A tryptophan on a helix of phosphoglycolate phosphatase from Pseudomonadota, with a tyrosine and a methionine nearby, marked the site covered by a 94-residue minibinder. All structures and changes in binding described here were computed, and none was measured.

Target sequence: MNIQNVIFDWDGTLARTLDVWLDGYQRALELRNFTFQPKEIVAEFFHDHHKVPDKHPHIGFHEIAEETRKYVLQALQEVELYEGAIKTLSTLKDEKVPTSLVSSSSRRLLTSGTEVHGLSDFFQTTVAGDDGYGHKPDTRPFEEALDRMGADASRTLVIGDSHVDIWAGKALGCRTCLFAPISNNLFHNFDYLRSMNADHEIEHLPDLLECI

Starting binder: KKVTVTDEELKKIIELMKKIKEKFMEKKGKNPDKYKFLPVSSVPPVDLIVNQLKKNPDQAAELIFAMIAMARAADEDDEDVDKLEKLIKEILNR

Predicted starting complex, target first:
Amino acid sequence: MNIQNVIFDWDGTLARTLDVWLDGYQRALELRNFTFQPKEIVAEFFHDHHKVPDKHPHIGFHEIAEETRKYVLQALQEVELYEGAIKTLSTLKDEKVPTSLVSSSSRRLLTSGTEVHGLSDFFQTTVAGDDGYGHKPDTRPFEEALDRMGADASRTLVIGDSHVDIWAGKALGCRTCLFAPISNNLFHNFDYLRSMNADHEIEHLPDLLECI
Amino acid sequence: KKVTVTDEELKKIIELMKKIKEKFMEKKGKNPDKYKFLPVSSVPPVDLIVNQLKKNPDQAAELIFAMIAMARAADEDDEDVDKLEKLIKEILNR
Repeated sequence: MNIQNVIFDWDGTLARTLDVWLDGYQRALELRNFTFQPKEIVAEFFHDHHKVPDKHPHIGFHEIAEETRKYVLQALQEVELYEGAIKTLSTLKDEKVPTSLVSSSSRRLLTSGTEVHGLSDFFQTTVAGDDGYGHKPDTRPFEEALDRMGADASRTLVIGDSHVDIWAGKALGCRTCLFAPISNNLFHNFDYLRSMNADHEIEHLPDLLECI
Repeated sequence: KKVTVTDEELKKIIELMKKIKEKFMEKKGKNPDKYKFLPVSSVPPVDLIVNQLKKNPDQAAELIFAMIAMARAADEDDEDVDKLEKLIKEILNR
């Protein structure tokens, strides 16, 4: 079936929020005279936070996390976009392919990031992580976006950089696209993500247009 | 092809998925370096699968196969993954 609409992820797909978190941790660690490589920062600090004090008892993780969070909350309000994001959204708009946004980010941060970049008018609807529809990979936030758009899941492409988007899309019968730019190799093990067998994989956002 | 799942099959799928998740958490605890880029959230939530099996069995099978592929990329020898795959394939082939 032809694709009639696209649901975008925000973090790691349109917006370079993962880079902001990495910068925040790197800054906080360096202020305390700790040196970690970027890939080590992601491996050690992006996930499973409750286990970090056991693995790194000497770094003062509580203080690092608080300093990182303080930096990140400010920096995310003006986060950079992935290359081709605006071009892709503009082309979809010109071709009358409706788009929506389903994000784990709070409503405040999502609105700030989309408004700063003039993206608000591209999306027919947006669903934020604290809008009350549960959290990805729960299908409810996607179902809400589809309902607001009057769209069929079977004619919808879901694009995201992580398993939560691909799993939710597959669970609804959407076409799925894994966004895997080379710069995101730092944040993901794409060999593991590729094992989910998304219908498409692209490294550059404008290539999404070939999936429609 | 329409997929239907009996109550007994649903219970078996849930049991196998819980075992797979528990083993993954145990393996990650014992060898964190091997699994450092595979967080606990890399295993699909059981309630997502259960809800999907109730609502849309055809799509649930596809999601379960994606989970199986991911589990095998992390660890090729898992009896419960093999049992789950066999069960799903039997359901799809009837």

## Mutant 1

Binder aspartate 33 was changed to serine, leucine 38 to tyrosine and alanine 66 to glycine. Asp33 had no stable partner, Leu38 lay against target Tyr192, and Ala66 against target Met196. The mutant ranked lower than its parent, the starting design. It could not be placed reliably on the target, so contacts offered no explanation.

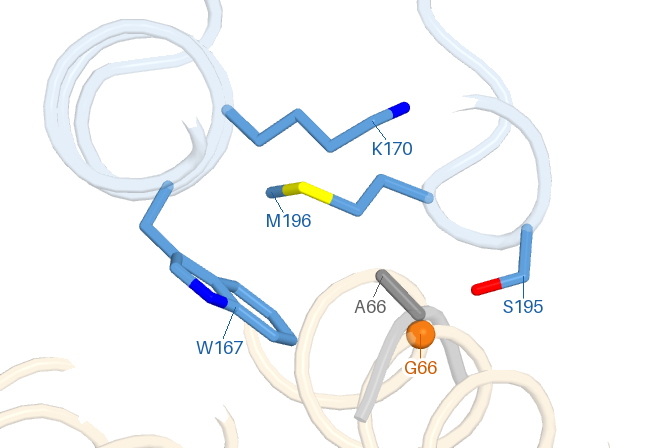
Alanine 66 (gray) to glycine (orange), with target Trp167, Lys170 and Met196 in blue. Here and below, any dashes link polar atoms that lie close in one sampled model; the text goes by what most predictions agree on, which may be fewer bonds.

## Mutant 2

The binder's third helix took three substitutions: alanine 66 to phenylalanine, alanine 69 to threonine and alanine 74 to valine. These alanines had touched target Met196, Ser195 and Tyr192, respectively. Computed binding went down. No dependable pose emerged, and no single substitution could be blamed.

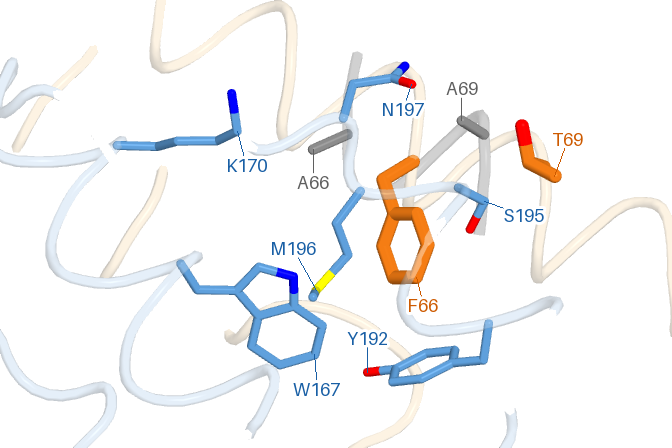
Alanine 66 to phenylalanine and alanine 69 to threonine, near target Trp167, Ser195 and Met196.

## Mutant 3

Binder alanine 69, beside target Ser195, was changed alone to tyrosine. This design ranked lower. Its placement was uncertain, but a large ring may not have fitted where the helix approached the target.

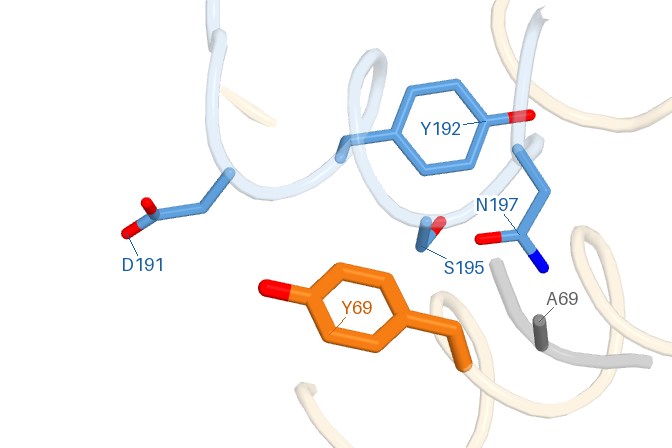
Alanine 69 to tyrosine, with target Tyr192, Ser195 and Asn197.

## Mutant 4

In a binder loop, phenylalanine 37, which rested on target Asn189, was changed to leucine. Computed binding went up, and the mutant became the parent. Leu37 met target Val42, Ala43 and His188, suggesting that the smaller hydrophobic side chain suited a neighboring patch. Binder Gln59 also gained a hydrogen bond to the backbone of target Gly173.

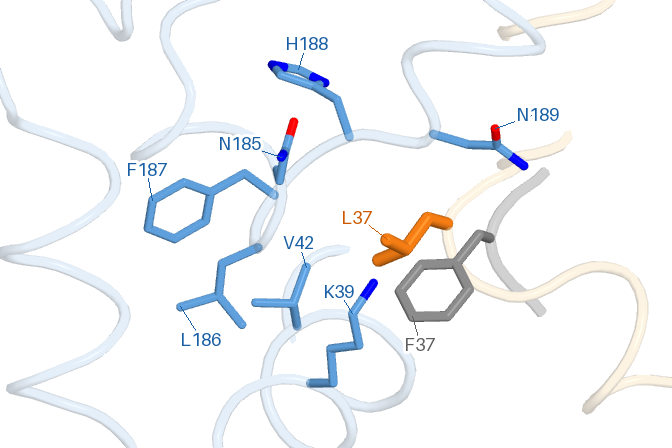
Phenylalanine 37 to leucine, among target Val42, His188 and Asn189.

## Mutant 5

The adjacent binder leucine 38, then touching target Asn189 and Tyr192, was changed to isoleucine. The mutant ranked far higher and was carried forward. Ile38 stayed on Tyr192, while binder Ser42 gained a hydrogen bond to that tyrosine, Gln52 one to the backbone of target Ala171, and Glu62 a salt bridge with target Lys170. Branching nearer the backbone may have steadied the loop.

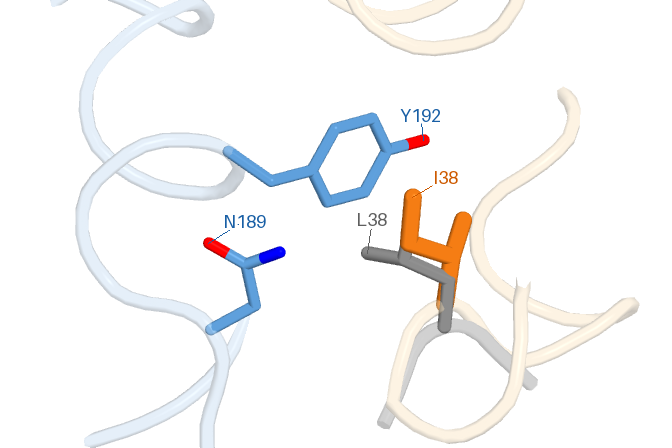
Leucine 38 to isoleucine, beside target Asn189 and Tyr192.

## Mutant 6

Binder glutamine 59 was changed to arginine, alanine 66 to methionine and alanine 73 to valine. On the target, the first had touched Gly173, the second Lys170 and Met196, and the third Tyr192. Computed binding fell. Arg59 added target Ala171 and Leu172, Met66 added Trp167, and Val73 added Ser195. The loss of binder Gln52's hydrogen bond and Lys55's salt bridge to target Glu143 may have outweighed this extra packing.

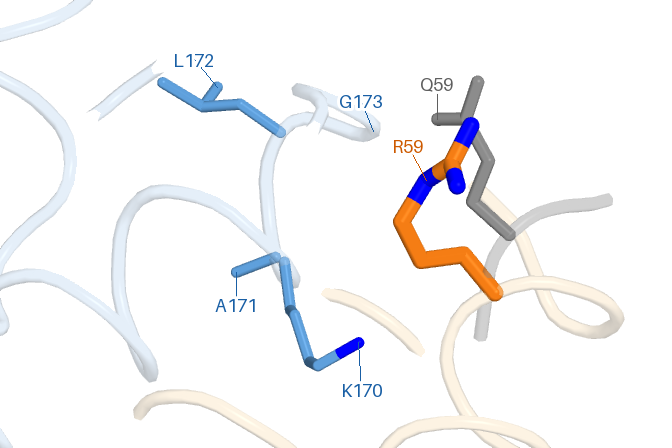
Glutamine 59 to arginine, with target Ala171, Leu172 and Gly173.

## Mutant 7

This binder combined glutamine 59 to phenylalanine, alanine 69 to glutamate and methionine 70 to leucine. Gln59 had touched target Gly173, Ala69 had grazed Ser195 and Asn197, and Met70 had spanned His163, Trp167, Tyr192, Ser195 and Met196. It ranked far lower. Phe59 reached target Trp167, Lys170 and Ala171, but Glu69 found no lasting partner and Leu70 kept only Tyr192. Lost packing at position 70 plausibly contributed.

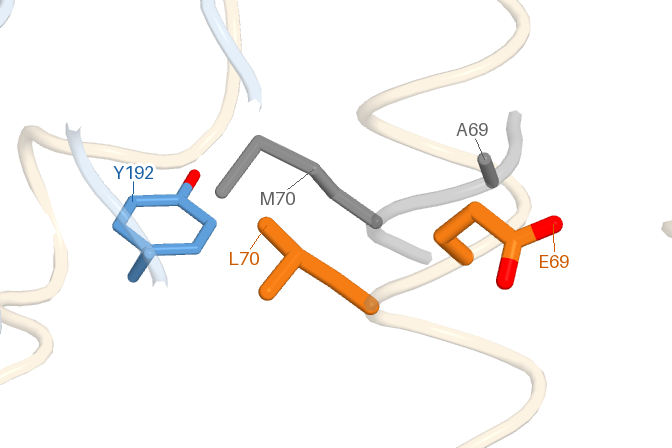
Methionine 70 to leucine and alanine 69 to glutamate near target Tyr192, with the parent overlaid on the new pose.

## Mutant 8

Binder glutamine 59 was changed to arginine, and alanines 66 and 73 to valine, at positions facing target Gly173, Lys170 with Met196, and Tyr192, respectively. Computed binding rose, making this the new parent. Val66 added target Trp167, Arg59 and Val73 repeated their contacts from mutant 6, and binder Ser42 gained a backbone hydrogen bond to Trp167. Only position 66 distinguished the two mutants, so valine outperformed methionine there, perhaps by filling the space without crowding it.

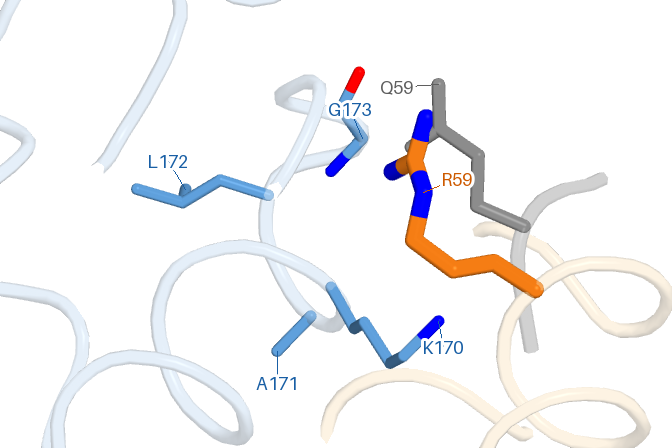
Glutamine 59 to arginine, alongside target Lys170 through Gly173.

## Mutant 9

Binder valine 43 was changed to tryptophan, glutamine 52 to leucine and leucine 63 to isoleucine. Val43 had lacked a steady contact, Gln52 had brushed target Ala171, and Leu63 had covered Trp167, Lys170 and Ala171. Computed binding dropped sharply. Ile63 kept those partners, Leu52 settled on Ala171, and Trp43 only skimmed target Trp167 and Tyr192. Binder Ser41 lost a hydrogen bond to target His163, possibly through loop distortion, though no cause was isolated.

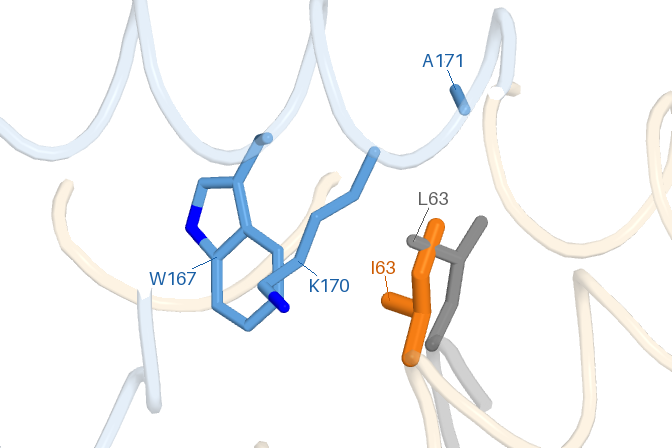
Leucine 63 to isoleucine, facing target Trp167, Lys170 and Ala171.

## Mutant 10

Binder arginine 59, lying across target Ala171, Leu172 and Gly173, was changed to lysine. The mutant ranked below the parent. Lys59 made only glancing contacts. Since the charge was unchanged, arginine's longer reach and flat guanidinium group probably covered this helix end better.

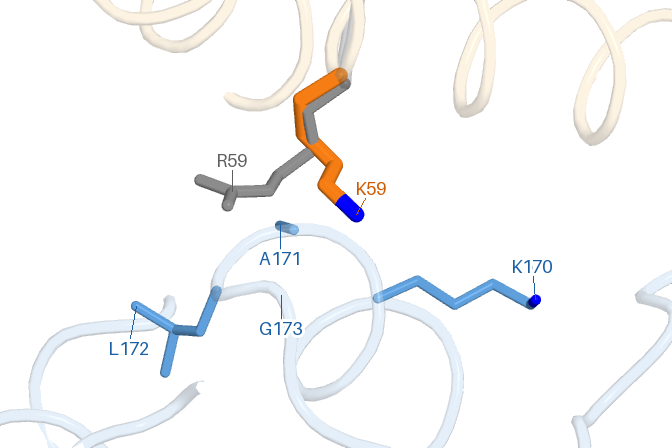
Arginine 59 to lysine, near target Ala171, Leu172 and Gly173.

## Mutant 11

Binder methionine 70, nestled among target Trp167, Tyr192, Ser195 and Met196, was changed to phenylalanine. A large fall in computed binding followed. Phe70 retained only Tyr192, and binder Ser42 lost both its hydrogen bonds to the target. A rigid ring apparently could not follow the flexible methionine into this space.

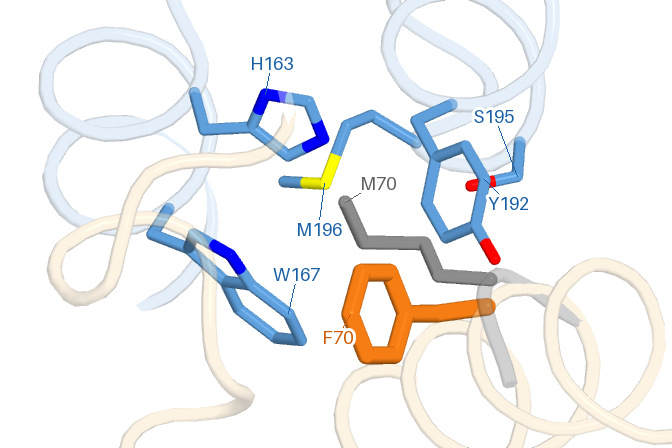
Methionine 70 to phenylalanine, with target Trp167, Tyr192 and Met196.

## Mutant 12

Binder methionine 70, with the same four partners, was next changed to tryptophan. This mutant also ranked far lower. Again only target Tyr192 remained in contact and binder Ser42 lost its hydrogen bonds, consistent with a pocket ill-shaped for rings.

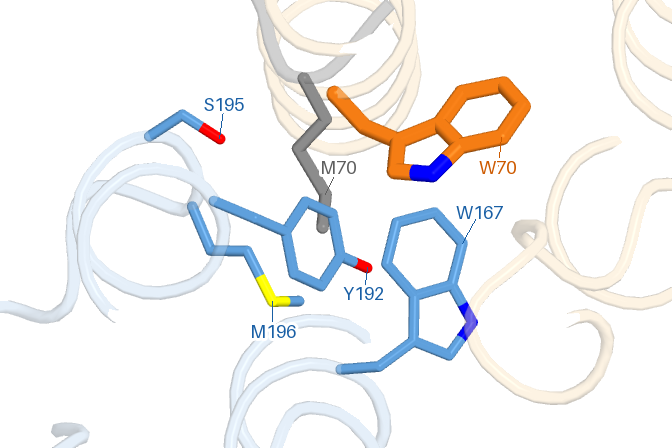
Methionine 70 to tryptophan, among target Trp167, Tyr192, Ser195 and Met196.

## Mutant 13

Binder proline 39 was changed to tyrosine, leucine 63 to phenylalanine and alanine 74 to isoleucine. Pro39 and Ala74 had lightly touched target His163 and Tyr192, respectively, while Leu63 sat on Trp167, Lys170 and Ala171. Computed binding went down steeply. Tyr39 hydrogen-bonded to the backbone of target Val42, Phe63 kept leucine's partners, and Ile74 pressed on Tyr192. Added bulk may have shifted the binder, whose Arg59 lost target Ala171 and Leu172.

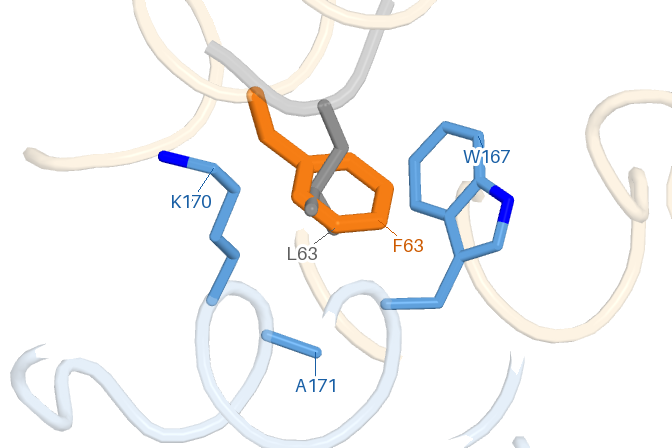
Leucine 63 to phenylalanine, beside target Trp167, Lys170 and Ala171.

## Mutant 14

Proline 44, a binder loop residue resting on target Trp167, was changed to phenylalanine. The mutant ranked higher and replaced the parent. Phe44 itself made no consistent contact, but binder Val43 now met target Tyr192 and Pro45 met Trp167, while Ser41 lost its hydrogen bonds to target His163. The benefit may therefore have come indirectly, from a reshaped loop.

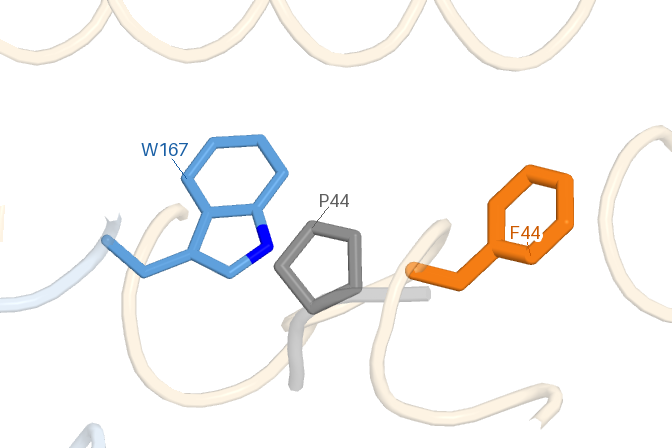
Proline 44 to phenylalanine, with target Trp167.

## Mutant 15

Binder glutamine 52 was changed to methionine, methionine 70 to phenylalanine and valine 73 to methionine. Gln52 had touched target Ala171, Met70 its four-residue pocket, and Val73 target Tyr192. Computed binding declined. Met52 stayed on Ala171, Met73 merely brushed target Ser195, and Phe70 again held only Tyr192, the likeliest cause given mutant 11.

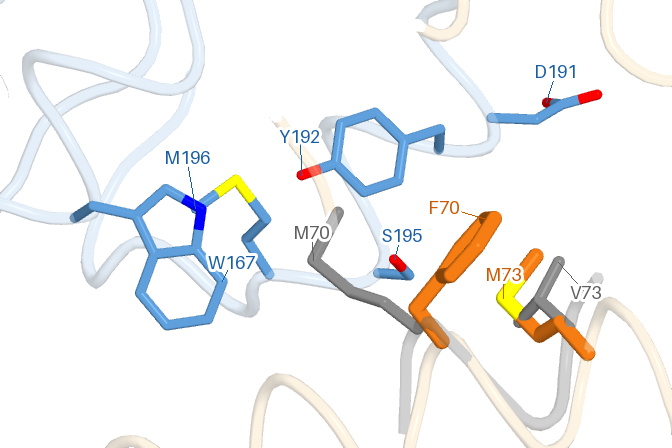
Methionine 70 to phenylalanine and valine 73 to methionine, near target Tyr192, Ser195 and Met196.

## Final design and target preferences

Mutant 14 was the best design and ranked far higher than the start. It carried Leu37, Ile38, Phe44, Arg59, Val66 and Val73.

Final binder: KKVTVTDEELKKIIELMKKIKEKFMEKKGKNPDKYKLIPVSSVFPVDLIVNQLKKNPDRAAELIFVMIAMARVADEDDEDVDKLEKLIKEILNR

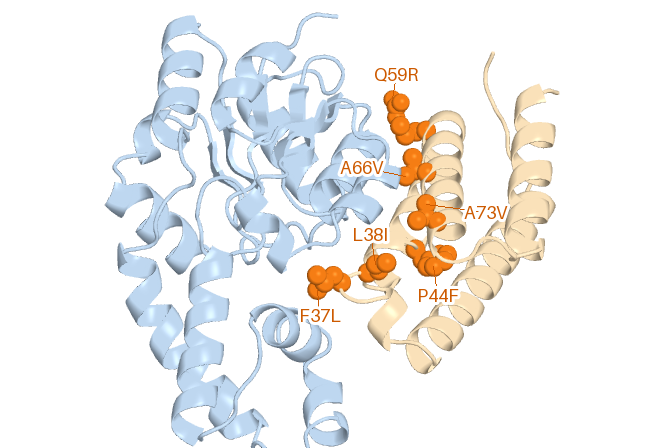
The final complex, with the target pale blue, the binder pale orange and the substituted side chains as orange spheres.

The predictions favored closely fitted hydrophobic packing around target Trp167, Tyr192 and Met196. On the binder's third helix, this meant flexible methionine at 70, compact valine at 66 and arginine over lysine at 59. Leu63 and Val73 completed that face, though neither position was tested alone. In the binder loop, the predictions preferred leucine at 37, isoleucine at 38 against target Tyr192, and phenylalanine over proline at 44. They disfavored aromatic rings at 70 and tyrosine at 69 and, less certainly because other substitutions accompanied them, large side chains at 66 or replacements for Leu63.